# Reshaping a nanobody against a Bacillales plasmid stabilization protein

The surface covered by this nanobody, on a plasmid stabilization system protein from Bacillales, consisted mainly of an N-terminal strand and the helices that follow it. It mixed leucines and isoleucines with several lysines, an arginine and a glutamate.

Target sequence: MYDLKIDKQAAMYLKKADELTRKKLINALTELAEAPFSDPNVKRLKGYTDLFRKRVGDFRIIFEINQGNLIVLILKIGSPSDIYKK

Starting nanobody: QLQLVESGGGLVQPGGSLRLSCEASGFTDFTLGEGWYRQAPGKQRELVAFIGVDGLTDYADSVKGRFTISRDNAKNTVYLQMNSLRPEDTAIYYCAKLVLEPEGESEYMARYWGKGTPVTVSS

Predicted starting complex, target first:
Amino acid sequence: MYDLKIDKQAAMYLKKADELTRKKLINALTELAEAPFSDPNVKRLKGYTDLFRKRVGDFRIIFEINQGNLIVLILKIGSPSDIYKK
Amino acid sequence: QLQLVESGGGLVQPGGSLRLSCEASGFTDFTLGEGWYRQAPGKQRELVAFIGVDGLTDYADSVKGRFTISRDNAKNTVYLQMNSLRPEDTAIYYCAKLVLEPEGESEYMARYWGKGTPVTVSS
């Protein structure tokens, strides 16, 4: 089981989301913390060694996994157009 | 210290009612949501009712129409009104609070549990 660490901007996205969206994201984040390598909605980002994304309906969660400290670090949450532009 | 204290459990006859309370203390961080879970003997803990930071409620199908979650922010207390109780509602009921805890430029998502309050529905 991994600890969930969330970057400040991703945490703000979660705090500002409407309640139904926030509930979906909370469930998805909990799933990542439990088993990030067994999640069928997780893929490694092409061109990156240590970045992953989890698909949640119309949203994407961008994250890293620190296996040594058992931490899933959430870097970004947003729509596909918001996520992949950068 | 951070605490969640449940009360209001007990023995009740089928068709009866109970009101559970969960008083929170020491929490100063952003609350993502609060809820009631239950665990019957030999079963996994399951979500019964959820209330979000802006008041959106949600219920397990098995309790819809019979249970009502509510919150009194002035008292830092969450309630579960349980009506039309059935023997299958027998379980230990746990209050839970999900928060974002700041740490430097990041936050941790942490879930806190009360100790539980037993509810028995029996003739």
């Amino acid at each position: 089981m991994y600890d969930l660490k969330i970057d400040k901007q991703a945490a703000m996205y979660l705090k500002k989301a409407d309640e139904l969206t926030r509930k979906k994201l909370i469930n998805a984040l909990t799933e990542l913390a439990e088993a990030p390598f067994s999640d069928p909605n997780v893929k490694r980002l092409k061109g990156y060694t240590d970045l992953f994304r989890k698909r949640v309906g119309d949203f994407r969660i961008i994250f890293e996994i620190n296996q040594g400290n058992l931490i899933v670090l959430i870097l970004k949450i947003g729509s596909p157009s918001d996520i992949y532009k950068k | 210290q951070l605490q969640l204290v449940e009360s209001g459990g007990g023995l009740v006859q089928p068709g009866g009612s109970l009101r559970l309370s969960c008083e929170a203390s020491g929490f100063t961080d952003f609350t993502l949501g609060e809820g009631w879970y239950r665990q019957a003997p030999g079963k996994q803990r399951e979500l019964v009712a959820f209330i979000g930071v802006d008041g959106l409620t949600d219920y397990a199908d098995s309790v819809k129409g019979r249970f009502t979650i509510s919150r009194d922010n002035a008292k830092n207390t969450v309630y579960l009104q349980m009506n039309s109780l059935r023997p299958e509602d027998t379980a230990i009921y746990y209050c839970a609070k999900l928060v974002l805890e700041p740490e430097g430029e990041s936050e941790y998502m942490a879930r806190y549990w009360g100790k539980g309050t037993p509810v028995t529905v029996s003739s």

In the starting model, CDR3 ran along the target's strand at L4 and I6, CDR1 lay against K15, R22 and I26 in its helices, and CDR2 covered its E19, L20 and K23. Residues are numbered sequentially along each chain, not by antibody convention.

All structures and effects on binding were computed, and none was measured. Each step applied one or more swaps to the baseline, the best design up to that point.

## Step 1: L100G

L100G in CDR3 was predicted to diminish binding sharply. The leucine had rested against the target's K15, and with glycine the nanobody could not be placed reliably. Losing the nonpolar side chain, loosening the loop, or both could account for this. L100 stayed.

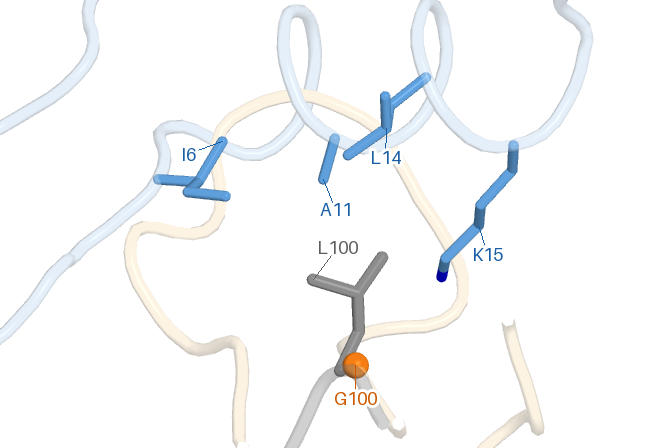
L100G, overlaid on the earlier design's pose near target I6, A11, L14 and K15, with the old side chain gray, the new one orange and target residues blue. Only one of the repeated predictions is pictured each time, with dashes for its possible hydrogen bonds; a bond that most other predictions lack is treated as absent in the text.

## Step 2: D54E

With D54E in CDR2, predicted affinity was higher. Like the aspartate, the glutamate lay against the target's E19 despite their shared negative charge, but now its backbone hydrogen-bonded to that residue. So did the backbones of the nanobody's G55 and L56, and L56 also met the target's K23.

The extra methylene may have given the carboxylate room to shift while the loop settled around E19. D54E entered the baseline.

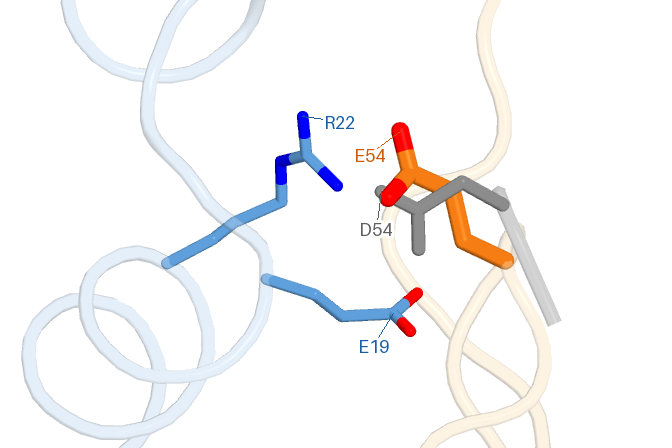
D54E beside target E19 and R22.

## Step 3: F30Q

The calculation strongly disfavored F30Q in CDR1. The phenylalanine had lain against the target's K15, whereas the glutamine variant had no dependable binding geometry. A lysine offers a long hydrocarbon stem beneath its charge, which probably suited a ring better than a polar amide. The swap was dropped.

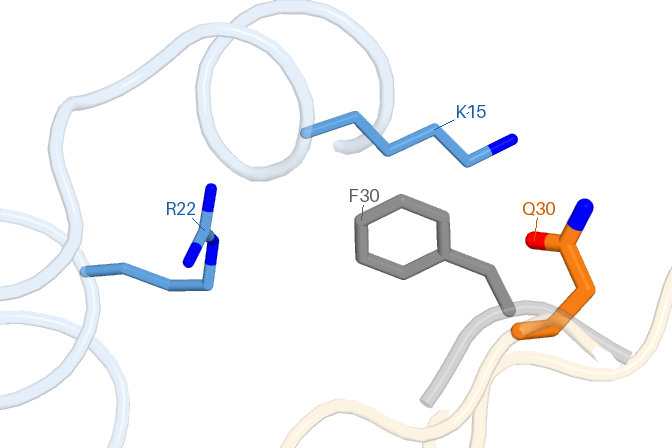
F30Q with target K15 and R22.

## Step 4: L32Q

L32Q, also in CDR1, made the modelled interaction much weaker. The leucine had nestled against the target's R22 and I26, and without it the arrangement of the complex became uncertain. Glutamine presumably paid a price for giving up water beside an isoleucine and an arginine stem. The baseline kept L32.

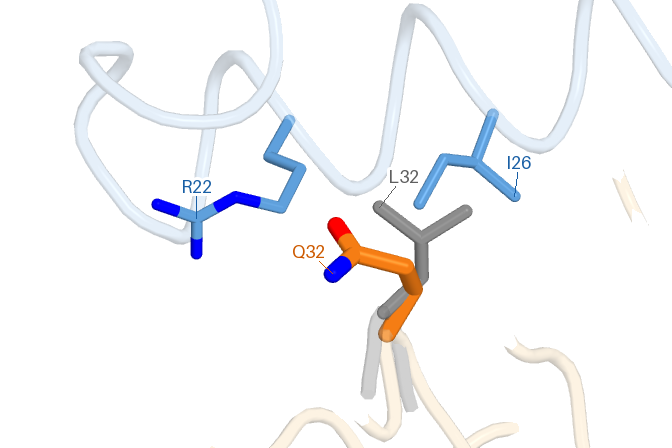
L32Q next to target R22 and I26.

## Step 5: L98K

L98K in CDR3 was predicted to impair binding severely. Leucine had sat against the target's I26, while lysine only grazed I26 and T30. The target's R22 also traded its contact with the nanobody's L32 for one with F30. A positive charge was likely a poor match for this hydrophobic spot on a basic helix, and the swap was discarded.

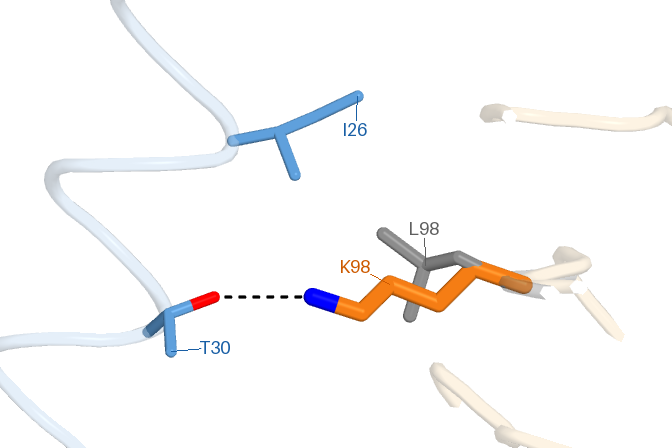
L98K near target I26 and T30.

## Step 6: D58V

Predicted affinity was far lower with D58V in CDR2. Valine still touched the target's K23 but could not replace the aspartate's salt bridge to it. Farther off, the nanobody's Y108 lost contact with the target's D3. The charge pair therefore seemed to matter more than contact alone, and D58 was retained.

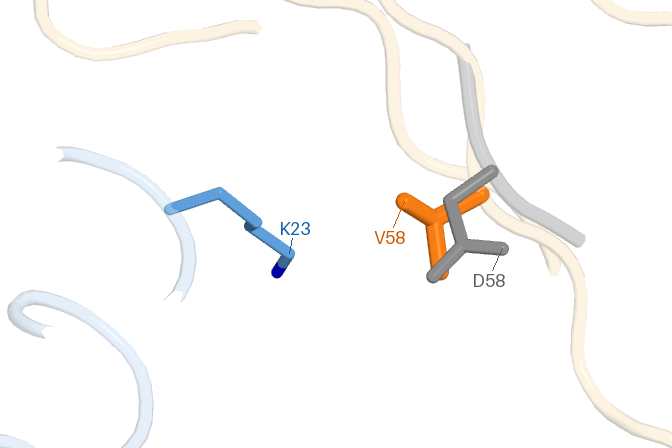
D58V facing target K23.

## Step 7: L56R

The modelled interaction weakened greatly with L56R in CDR2. The leucine had spanned the target's E19, L20 and K23 while hydrogen-bonding to E19 through its backbone, and the variant found no convincing placement. Arginine might have paired with E19, but perhaps fitted badly beside nonpolar L20 and positive K23. L56 remained.

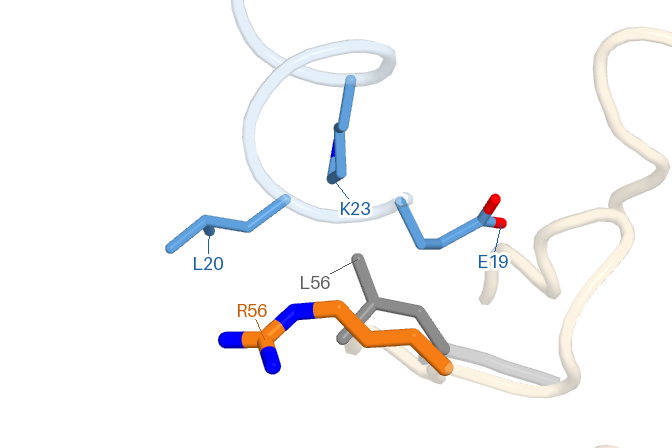
L56R among target E19, L20 and K23.

## Step 8: M109L

M109L in CDR3 was predicted to diminish binding. Leucine preserved the main-chain hydrogen bond to the target's L4 and the packing against L4 and L29, and even added I6. These contacts do not explain the loss, although flexible, unbranched methionine may simply have fitted more comfortably. It stayed in the baseline.

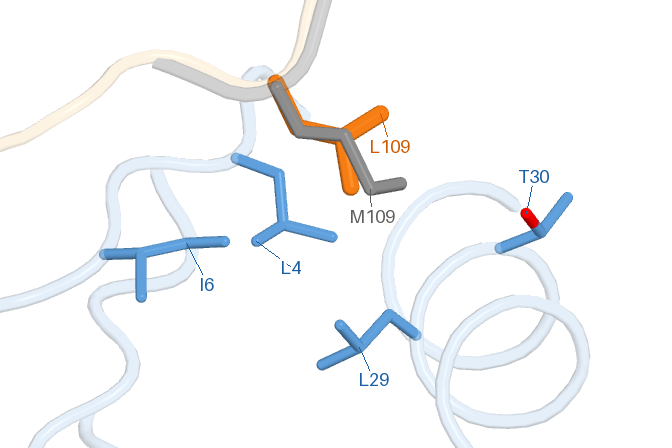
M109L with target L4, I6, L29 and T30.

## Step 9: E54G

E54G was heavily disfavored by the calculation. The glutamate had leaned on the target's E19 and bonded to it through the backbone, while glycine left the complex poorly defined. Removing the like charge was evidently no help overall, possibly because glycine let CDR2 stray from its hydrogen-bonding shape. E54 was kept.

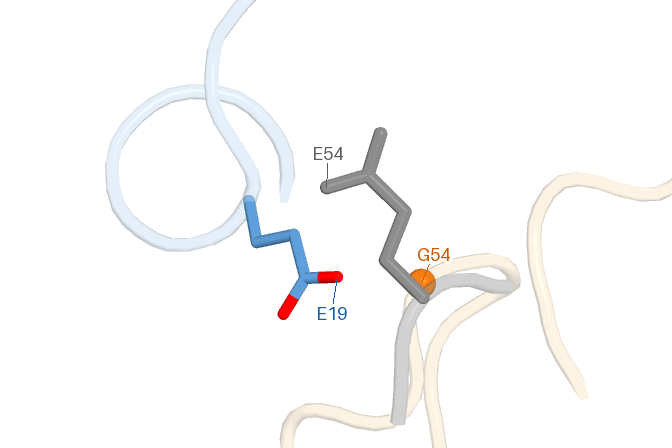
E54G opposite target E19.

## Step 10: V53P + Y108R + A110Y

Together, V53P + Y108R + A110Y were predicted to improve binding. In CDR2, proline, which has no amide hydrogen, gave up valine's backbone bond to the target's E19 and only brushed E19 and R22. In CDR3, R108 lost the tyrosine's hydrogen bond and packing with the target's D3, scarcely reaching L4. Position 110 had no lasting target contact before or after.

The contacts offer no reason for the gain. A change in loop shape or stiffness is possible, but no single swap can take the credit. All three joined the baseline.

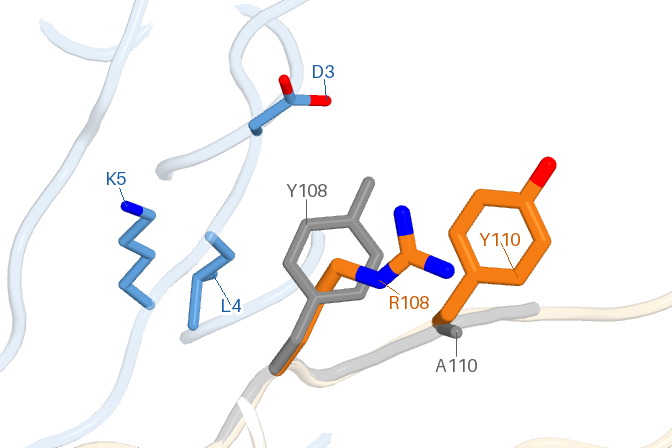
Y108R + A110Y near target D3, L4 and K5.

## Step 11: E107Y

E107Y in CDR3 left predicted affinity essentially unchanged. Tyrosine kept the main-chain bond to the target's I6 and the contact with A11, exchanging a salt bridge to K15 for packing against K8. The nanobody's L100 gained contact with target A11, while its M109 lost the backbone bond to target L4. Gains and losses may have cancelled, and the baseline kept E107.

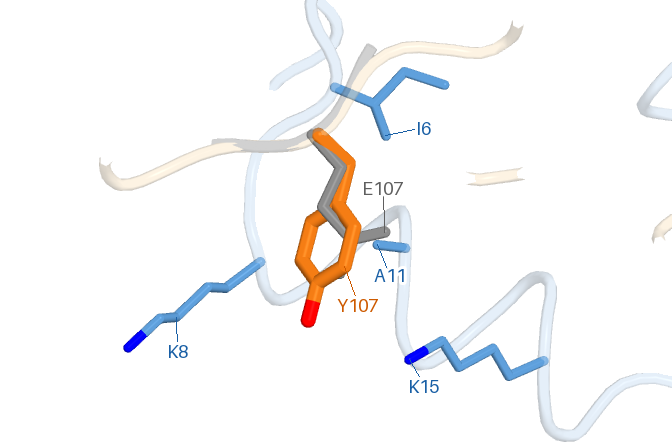
E107Y among target I6, K8, A11 and K15.

## Step 12: F30E

F30E was predicted to impair binding badly. In this baseline the ring touched both K15 and R22 of the target, and glutamate reached only K15. The nanobody's L32 also lost R22, although its R108 gained a salt bridge to target D3.

Taken with F30Q, this suggested that position 30 needed nonpolar bulk, even beside positive residues. F30 stayed.

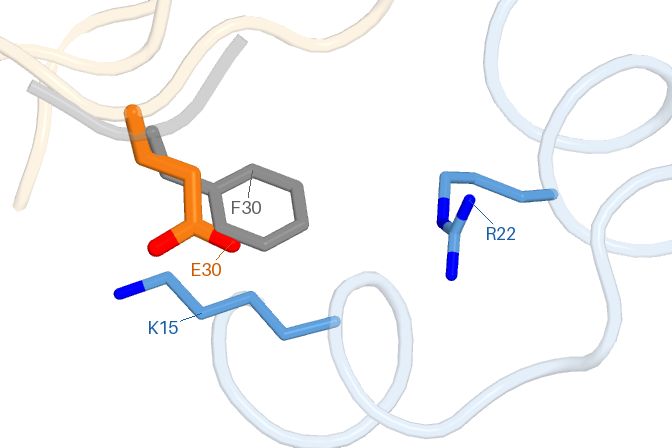
F30E alongside target K15 and R22.

## Step 13: F50I + S106G + R111G

With F50I + S106G + R111G, the modelled interaction became far weaker. In CDR2, isoleucine lost the phenylalanine's contact with the target's K23. In CDR3, position 106 went from skimming target K5 through K8 to skimming only I6 and K8, and position 111 lost a faint touch on T30. The nanobody's L56 and L98 also came away from target K23 and I26, respectively.

Thinner packing and a floppier CDR3 were both plausible causes, but could not be separated. None of the swaps was kept.

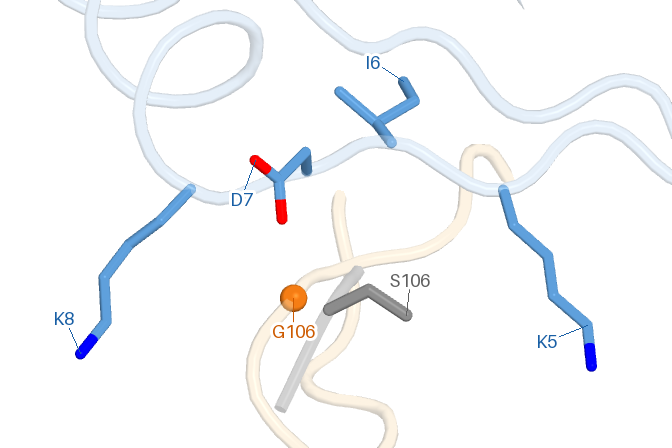
S106G along target K5, I6, D7 and K8.

## Step 14: S106T

S106T was predicted to boost binding. Where serine had made only glancing contact with target K5 through K8, threonine settled against I6. Its methyl group adds nonpolar surface, and its β-branching favors an extended backbone, so either may have helped CDR3 pair with the target's strand. S106T was carried forward.

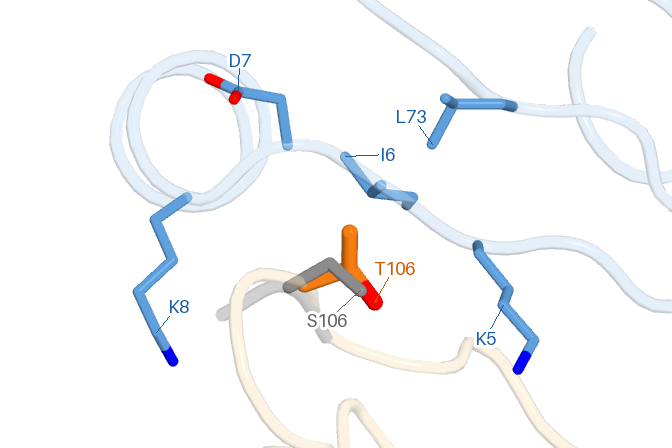
S106T with target K5 through K8 and L73.

## Step 15: L56R + E107Y + M109Q

Predicted affinity fell steeply with L56R + E107Y + M109Q. The nanobody's L56 had covered target E19, L20 and K23, its E107 had formed salt bridges to K8 and K15, and its M109 had lain against L4 and L29. The variant gave no trustworthy complex for comparison.

L56R had been very costly alone and E107Y about neutral, making the arginine a likely contributor. The share of M109Q was unknown, and the baseline stood.

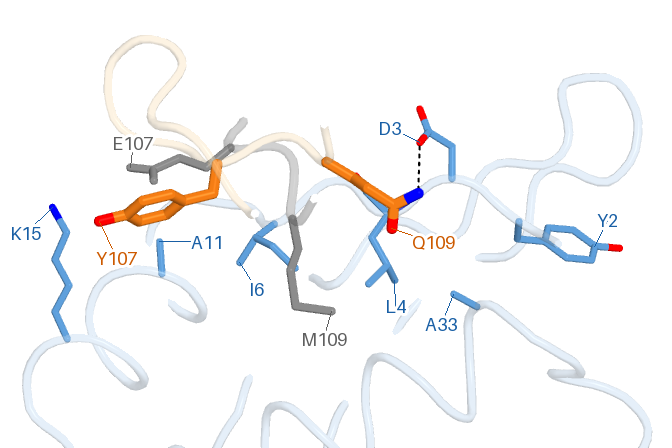
E107Y + M109Q near target residues including L4, I6, A11 and K15.

## Step 16: G52R

G52R in CDR2 was strongly disfavored by the calculation. Glycine had just brushed the target's E19, and with arginine the nanobody's position was unresolved. There may have been too little room for a long, positive side chain near the target's R22 and K23. G52 was retained.

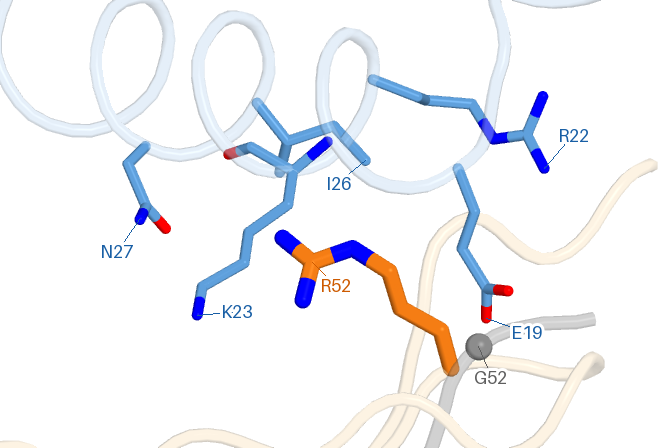
G52R with target E19, R22, K23, I26 and N27.

## Step 17: L100I

L100I made the modelled interaction much weaker. Isoleucine maintained the contact with the target's K15 and added A11, so the contacts leave the result unexplained. Considered with L100G, it hinted that both the size and the branching of leucine mattered. The swap was set aside.

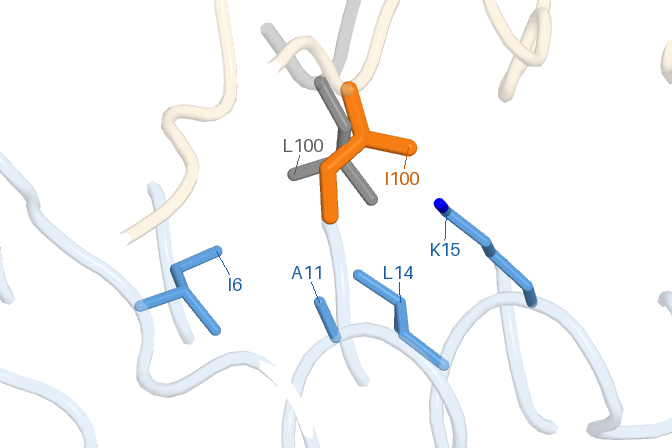
L100I beside target I6, A11, L14 and K15.

## Step 18: E54D + T106S + R108Y

E54D + T106S + R108Y, all returns to starting residues, were predicted to diminish binding greatly. D54 still touched the target's E19, as P53 now did, but positions 54 and 56 lost their backbone bonds to it. S106 exchanged packing on target I6 for contact with K5 and a hydrogen bond to D7, and Y108 also leaned on K5. Elsewhere, the nanobody's L32 lost target L14, and its E103 lost a salt bridge to K5.

This agreed with steps 2 and 14 but did not isolate position 108. The baseline was unchanged.

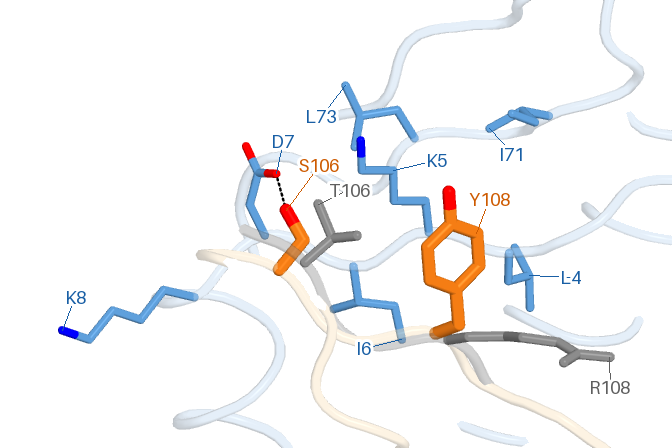
T106S + R108Y along target L4 through K8, with I71 and L73.

## Step 19: E105D

The calculation was largely indifferent to E105D in CDR3. Both acids made only marginal contact with the target's K8, so shortening the side chain probably disturbed little. E105 stayed.

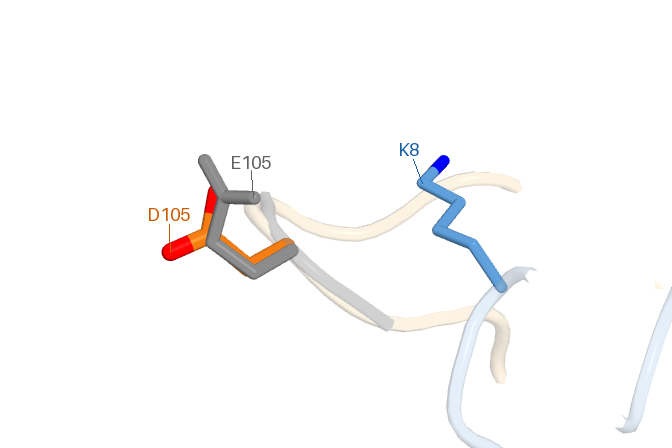
E105D near target K8.

## The final design and what this target wants

The best design was the baseline from step 14, carrying V53P + D54E + S106T + Y108R + A110Y. Its predicted affinity was far higher than that of the starting nanobody, and its interface was modelled with confidence.

Final nanobody: QLQLVESGGGLVQPGGSLRLSCEASGFTDFTLGEGWYRQAPGKQRELVAFIGPEGLTDYADSVKGRFTISRDNAKNTVYLQMNSLRPEDTAIYYCAKLVLEPEGETERMYRYWGKGTPVTVSS

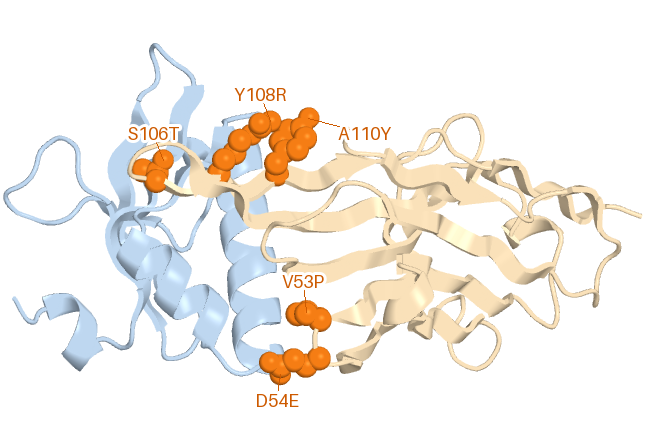
The final complex, with the target pale blue, the nanobody pale orange and side chains that differ from the start as orange spheres.

Over the target's helices, the predictions favored hydrophobic side chains, even against charged residues. The nanobody's F30 and L100 lay on K15, its L32 on L14, R22 and I26, its L98 on I26, and its L56 across E19, L20 and K23. Acids were favored at nanobody position 58, where aspartate paired with target K23, and at 54, where glutamate accompanied backbone hydrogen bonding to target E19.

Along the target's strand, the predictions favored an extended CDR3, with threonine at 106 against I6, methionine at 109 against L4 and L29, and main-chain bonds from 107 and 109. Positions 105 and 107 tolerated the single swaps tried, while P53, R108 and Y110 were supported only as a group.

The predictions argued against polar or charged replacements at nanobody positions 30, 32, 56 and 98, glycine at 54 or 100, arginine at 52, and losing the charge at 58. Even the conservative L100I and M109L lowered predicted affinity while adding contacts, so side-chain shape appeared to matter as well as hydrophobicity.